# Side-chain variants of a nanobody against a CENP-V/GFA domain-containing protein

The starting design was a 118-residue nanobody modelled against strands and adjoining loops of a CENP-V/GFA domain-containing protein.

Target sequence: MDFSGRCACGAIRYTIAAAPIRGFQCQCSDCQRDTGSGHSSVFVFARNAVSVTGEVREIARTADSGAVKRKGFCPNCGSPIYNQPDEKPDYIGIYVGTLDDASTFKPSVVLFCSRGYDWDRLDPDIRKLPKWYSGPE

Starting nanobody: EVQLVESGGGLVQPGGSLTLSCAASGSTSIIGAIAWYRQAPGKKRELVAGIFLNGITDYMDSVKGRFTISRDNAKNSVYLQMNSLRAEDTAVYYCAANHKERIGTIYWGQGTLVTVSS

Co-folded model of the target and the binder:
């Protein structure tokens, strides 16, 4: 299964030669700010399945824990393209709004649902987690 | 540690054809996708055509059906066949490659001038 996508202006393009490992939505504050929306919508792929052309700009952010997360975006039009945590170098998250055809996106979980706003109404039948993936508590 | 050298630019009449070449050398195993860009005077550089590691190609809308990107594995070279050239295609054309693991790292060629004029 192949995917393709681009930024709004077309300066960044990519192909993906694999099925997604998973799809999720995230309502955390970083995802809200990264997208300018109430949540992000993300397909996760194996990093080695993704090939990108164009002058992508990356910004790295270090969390208080010391974990680094790299965000790739188009410097010409601002579209966010991908998000890649350094602790998981074999994986990459693709913002599904940049896909040429996002029709197969069906998220399995909504992360950080405790930070969602009432106006951001997501599918009530999708599993909701108050935080990131965590054990029983 | 990767070098890209473009060739094949020149003066051509409207409706004519040119083939641009991009020869890669050095640490070529780290090269991901390769693409052609162009920059006309006073304009922003724009991506024209790309060829991905899996061989899939992609084109900007204005060149679809006129331009073809291809690869010669034996020569470590990527080509841009440009047909039905228009005055609007006049630009310096650059070959560039994204690092296959460090996506934000890009290697550039020096550029080759294409002029489409009567």

Numbering runs sequentially along each chain, not by an antibody scheme. The binder's CDR2 laid Phe52 across target strand residues Arg13 to Thr15 and Ser51 to Thr53, while CDR3 set Ile103 against target Val52 and Tyr82. In the framework, Tyr37 and Lys44 hydrogen-bonded to target Gly54 and Asn76 respectively, and Arg45 formed a salt bridge with target Glu55. All structures and outcomes here were computed, not measured in an assay.

## 1. Phe52Tyr

Phe52Tyr added a hydroxyl to the ring spanning the two target strands. Predicted affinity increased, and the variant became the current lead. Tyrosine kept the packing and gained a hydrogen bond to target Thr53, the likely source of the benefit.

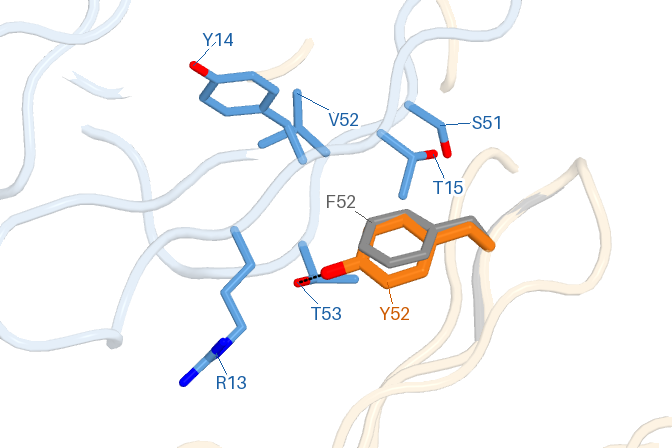
Phe52Tyr, with the old side chain gray, the new one orange, and target Arg13 to Thr15 and Ser51 to Thr53 blue. Throughout, dashed lines are the polar contacts of just the one model drawn; a bond that most other predictions lack is treated as absent in the text.

## 2. Asp58Asn and Ile103Leu

Asp58Asn neutralized a salt-bridge partner of target Arg13, and Ile103Leu reshaped the side chain against target Val52 and Tyr82. The pair came out ahead in the prediction and was carried forward. Asn58 lay against target Arg13 and hydrogen-bonded to Thr53, while Leu103 retained both neighbors. The hydrogen bond from binder Tyr52 moved to the target Tyr14 backbone. This rearrangement may have helped, but neither mutation was tested alone.

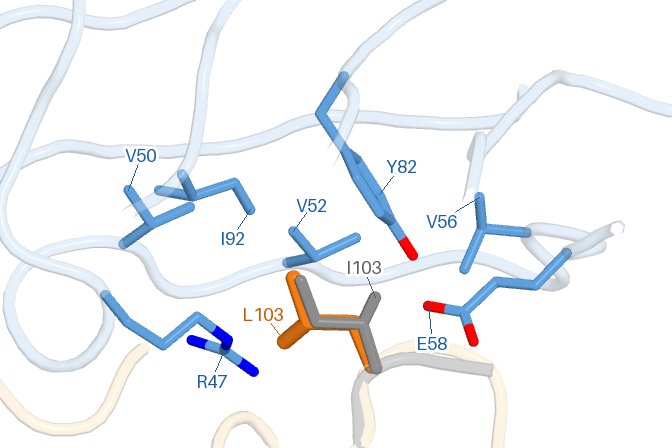
Ile103Leu among target Val52, Val56 and Tyr82.

## 3. Ala33Val and Gly104Tyr

Ala33Val enlarged a CDR1 residue that grazed target Ser51 to Thr53, and Gly104Tyr a CDR3 residue near target Val56, Glu58 and Tyr82. The calculation strongly disfavored the variant. It yielded no reliable binding arrangement, so crowding at either site remained a conjecture.

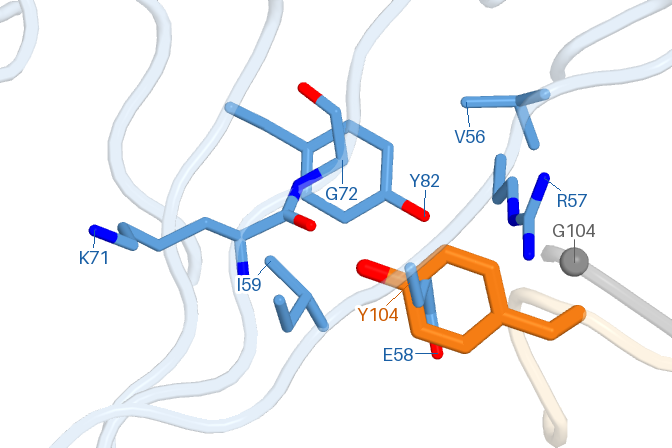
Gly104Tyr overlaid on the lead's pose, near target Val56, Glu58 and Tyr82.

## 4. Asn98Asp

Asn98Asp altered the CDR3 amide that hydrogen-bonded to the backbone of target Gly54. Predicted affinity decreased sharply, and the binder could not be placed with confidence. Aspartate lacks the amide's hydrogen-bond donor, and its charge was probably unwelcome against the target backbone.

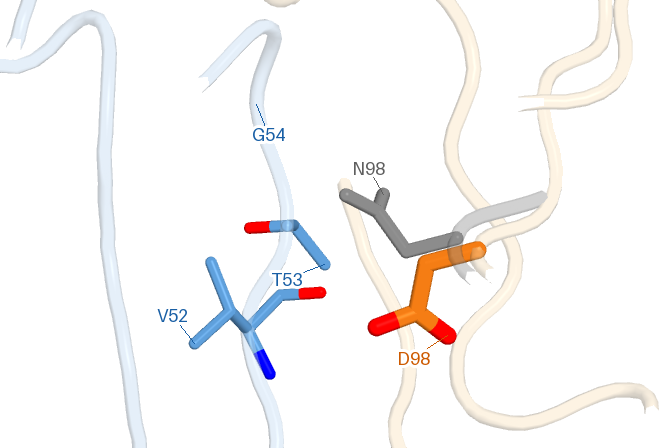
Asn98Asp superimposed on the lead's pose, beside target Val52, Thr53 and Gly54.

## 5. Tyr52Lys and Gly104Ile

Tyr52Lys replaced the ring that covered both strands and bonded to the backbone of target Arg13 and Tyr14, while Gly104Ile added bulk near target Val56 and Glu58. This variant fell far behind in the prediction, with no dependable complex. Lost aromatic packing was a plausible cause, though the two effects were not separated here.

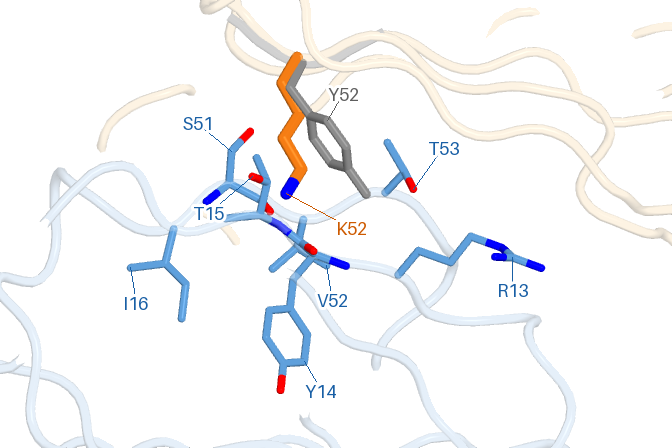
Tyr52Lys placed on the lead's pose, by target Arg13 to Ile16 and Ser51 to Thr53.

## 6. Tyr52Asn

Tyr52Asn exchanged the same strand-covering ring for a small amide. The mutation was predicted to be damaging. Asn52 hydrogen-bonded to target Thr15 but lost the broad packing, and binder Tyr37 lost its hold on target Gly54. One polar contact apparently could not replace the ring.

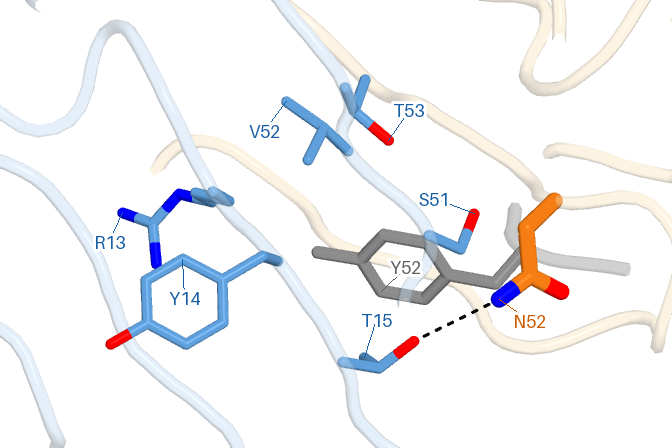
Tyr52Asn with target Tyr14, Thr15 and Thr53.

## 7. Glu101Leu

Glu101Leu removed a CDR3 charge that had only brushed target Arg47. The calculation favored it, and it joined the current lead. Leu101 rested against target Asn48 and bonded through its backbone to Arg47, suggesting that a nonpolar side chain settled more readily on this helix.

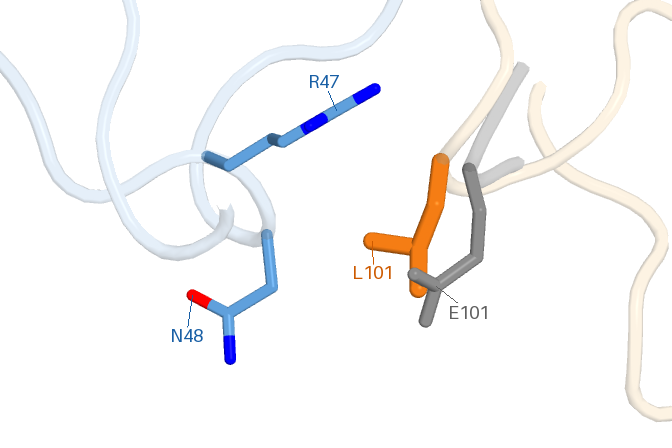
Glu101Leu beside target Arg47 and Asn48.

## 8. Tyr52Lys

Tyr52Lys, now alone, replaced the ring lying across the target strands. Predicted affinity dropped steeply, and no trustworthy pose emerged. Lysine was thus sufficient for a large loss, probably because a flexible, charged chain cannot cover strands as a flat ring does.

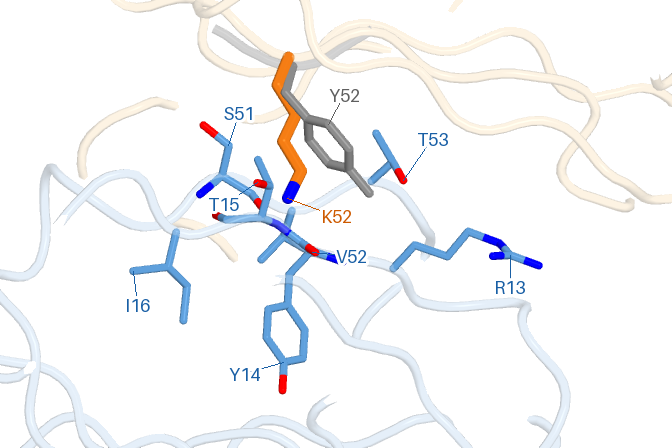
Tyr52Lys overlaid on the lead's pose, facing target Tyr14, Thr15 and Val52.

## 9. Ile34Arg and Gly50Leu

Ile34Arg in CDR1 and Gly50Leu in CDR2 changed two residues in marginal contact with target Thr53. Together they were predicted to be severely damaging. No convincing complex remained to explain this, although position 34 usually faces a nanobody's core, where arginine could disturb the fold.

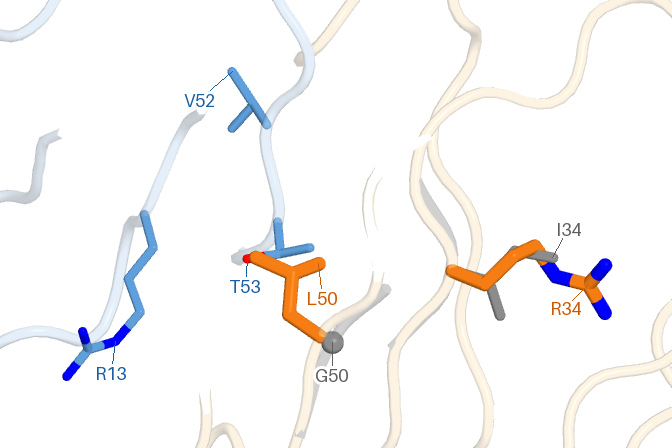
Gly50Leu and Ile34Arg set on the lead's pose, near target Arg13, Val52 and Thr53.

## 10. Ile34Leu, Tyr52Phe, Asn98Arg and Gly104Asp

Ile34Leu lay near target Thr53. Tyr52Phe, Asn98Arg and Gly104Asp changed hydrogen-bond partners of target Arg13 and Tyr14, Gly54, and Glu58, respectively. The variant came out far behind in the prediction, its placement uncertain. Losing the Asn98 amide or putting an acid beside target Glu58 could each have contributed.

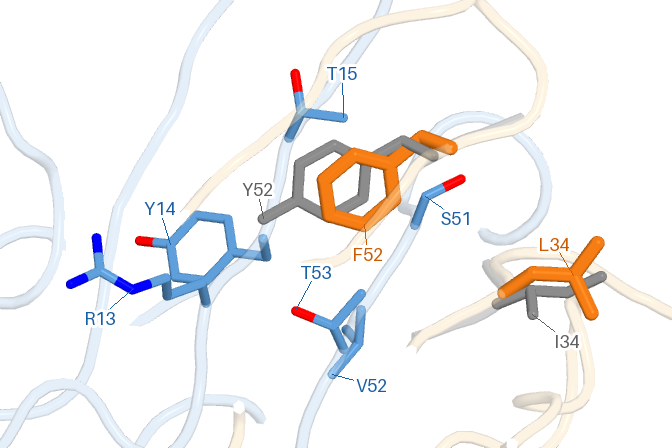
Tyr52Phe and Ile34Leu superimposed on the lead's pose, with target Arg13, Tyr14 and Thr53.

## 11. Tyr52Phe

Tyr52Phe alone removed the hydroxyl that bonded to the backbone of target Arg13 and Tyr14. Predicted affinity decreased. Phenylalanine covered the same residues without those bonds, which implied a contribution from the hydroxyl itself.

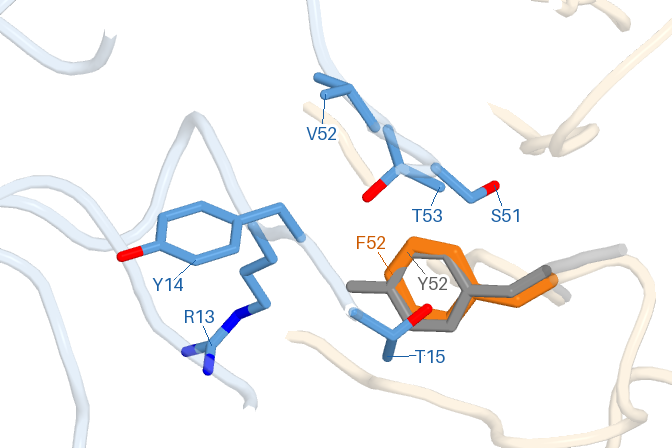
Tyr52Phe across target Arg13 to Thr15 and Ser51 to Thr53.

## 12. Ile34Leu, Ile51Leu, Asn54Ser and Ile106Phe

Ile34Leu and Ile51Leu altered residues that skimmed target Thr53, Asn54Ser one near target Thr15, and Ile106Phe a CDR3 residue resting on target Glu55. The set was heavily disfavored by the calculation. Phe106 contacted target Gly54 and Glu55, while binder Tyr52 traded its bonds to the target backbone for one to Thr53. That shift may have mattered, but the contacts did not explain so large a loss.

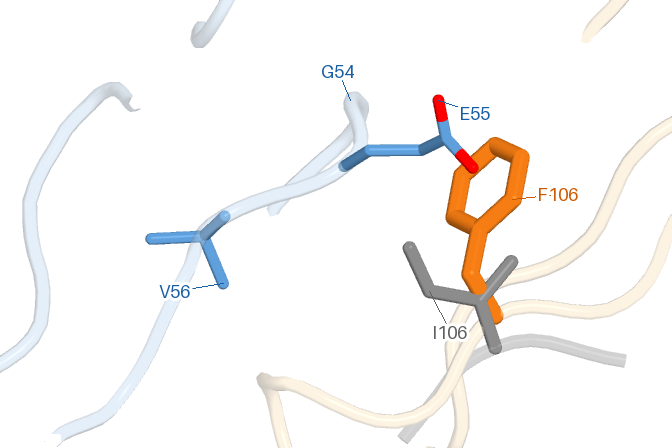
Ile106Phe against target Gly54, Glu55 and Val56.

## 13. Lys100Phe

Lys100Phe placed a ring at a CDR3 position that scarcely reached target Val50. A large decrease in predicted affinity followed, and the binder found no well-defined position. So faint an original contact did not account for this; the loop's shape may have changed.

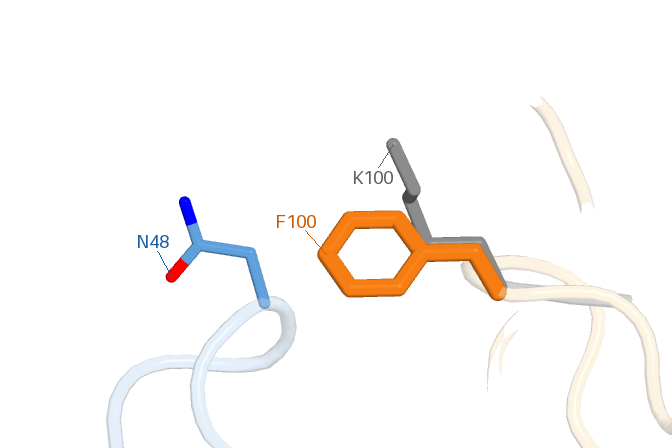
Lys100Phe placed on the lead's pose, near target Asn48.

## 14. Tyr52Thr and Gly104Asn

Tyr52Thr shortened the strand-spanning side chain, and Gly104Asn replaced the glycine whose backbone bonded to target Glu58. The pair came out behind in the prediction. Asn104 packed against target Val56 and Glu58, but Thr52 only grazed target Thr15 and Ser51. Loss of the ring probably outweighed any gain.

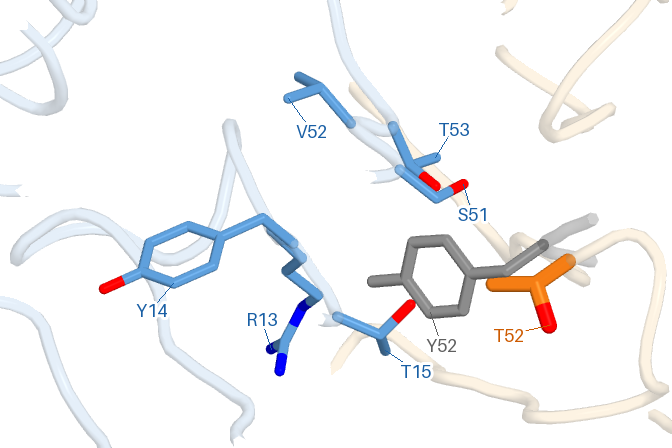
Tyr52Thr with target Thr15, Ser51 and Thr53.

## 15. Asn58His, Tyr59Arg, Gly104Ser and Ile106Leu

In CDR2, Asn58His changed a partner of target Arg13 and Thr53, and Tyr59Arg a loose neighbor of that arginine. In CDR3, Gly104Ser and Ile106Leu changed partners of target Glu58 and Glu55. The combination was predicted to be advantageous and was kept. His58 and Leu106 preserved their predecessors' contacts, Arg59 made no lasting contact, and Ser104 packed against target Val56 and Glu58. That packing may have helped, but no single mutation could be credited.

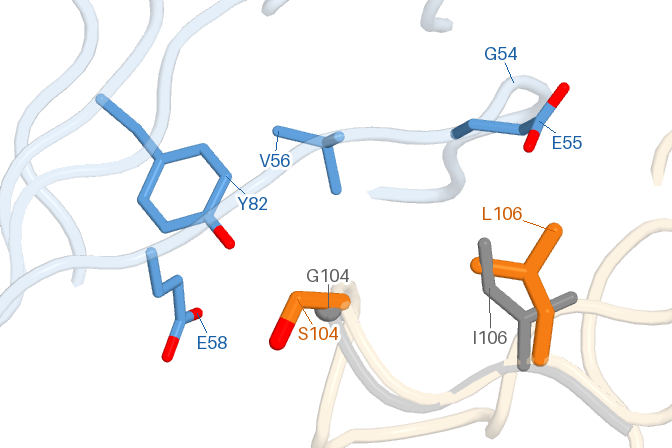
Gly104Ser and Ile106Leu beside target Glu55, Val56 and Glu58.

## What the predictions favored

Variant 15 was the best overall, with predicted affinity far above that of the start. It carried Phe52Tyr, Asp58His, Tyr59Arg, Glu101Leu, Ile103Leu, Gly104Ser and Ile106Leu.

Final nanobody: EVQLVESGGGLVQPGGSLTLSCAASGSTSIIGAIAWYRQAPGKKRELVAGIYLNGITHRMDSVKGRFTISRDNAKNSVYLQMNSLRAEDTAVYYCAANHKLRLSTLYWGQGTLVTVSS

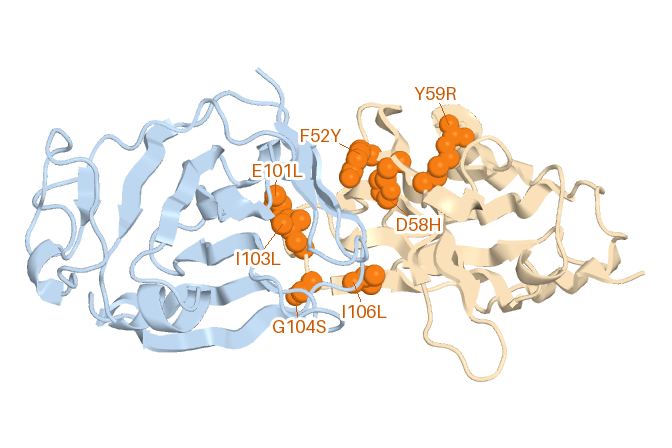
The final complex, with the target pale blue, the binder pale orange, and side chains differing from the start as orange spheres.

The predictions most clearly favored tyrosine at binder position 52, its ring covering two target strands and its hydroxyl reaching their backbone. They also preferred asparagine at 98, against target Gly54, and leucine over glutamate at 101, on the target helix. Histidine or asparagine at 58, leucine at 103 and 106, and a small serine at 104 were supported only in combinations. Framework Tyr37, Lys44, Arg45 and Trp108 held the target's loops but were never varied.

The calculation disfavored phenylalanine, lysine or small polar residues at binder position 52, aspartate at 98 and phenylalanine at 100. Bulky or acidic residues at 104 and mutations at 33, 34, 50 and 51 appeared only in strongly disfavored combinations, so their individual costs remained uncertain.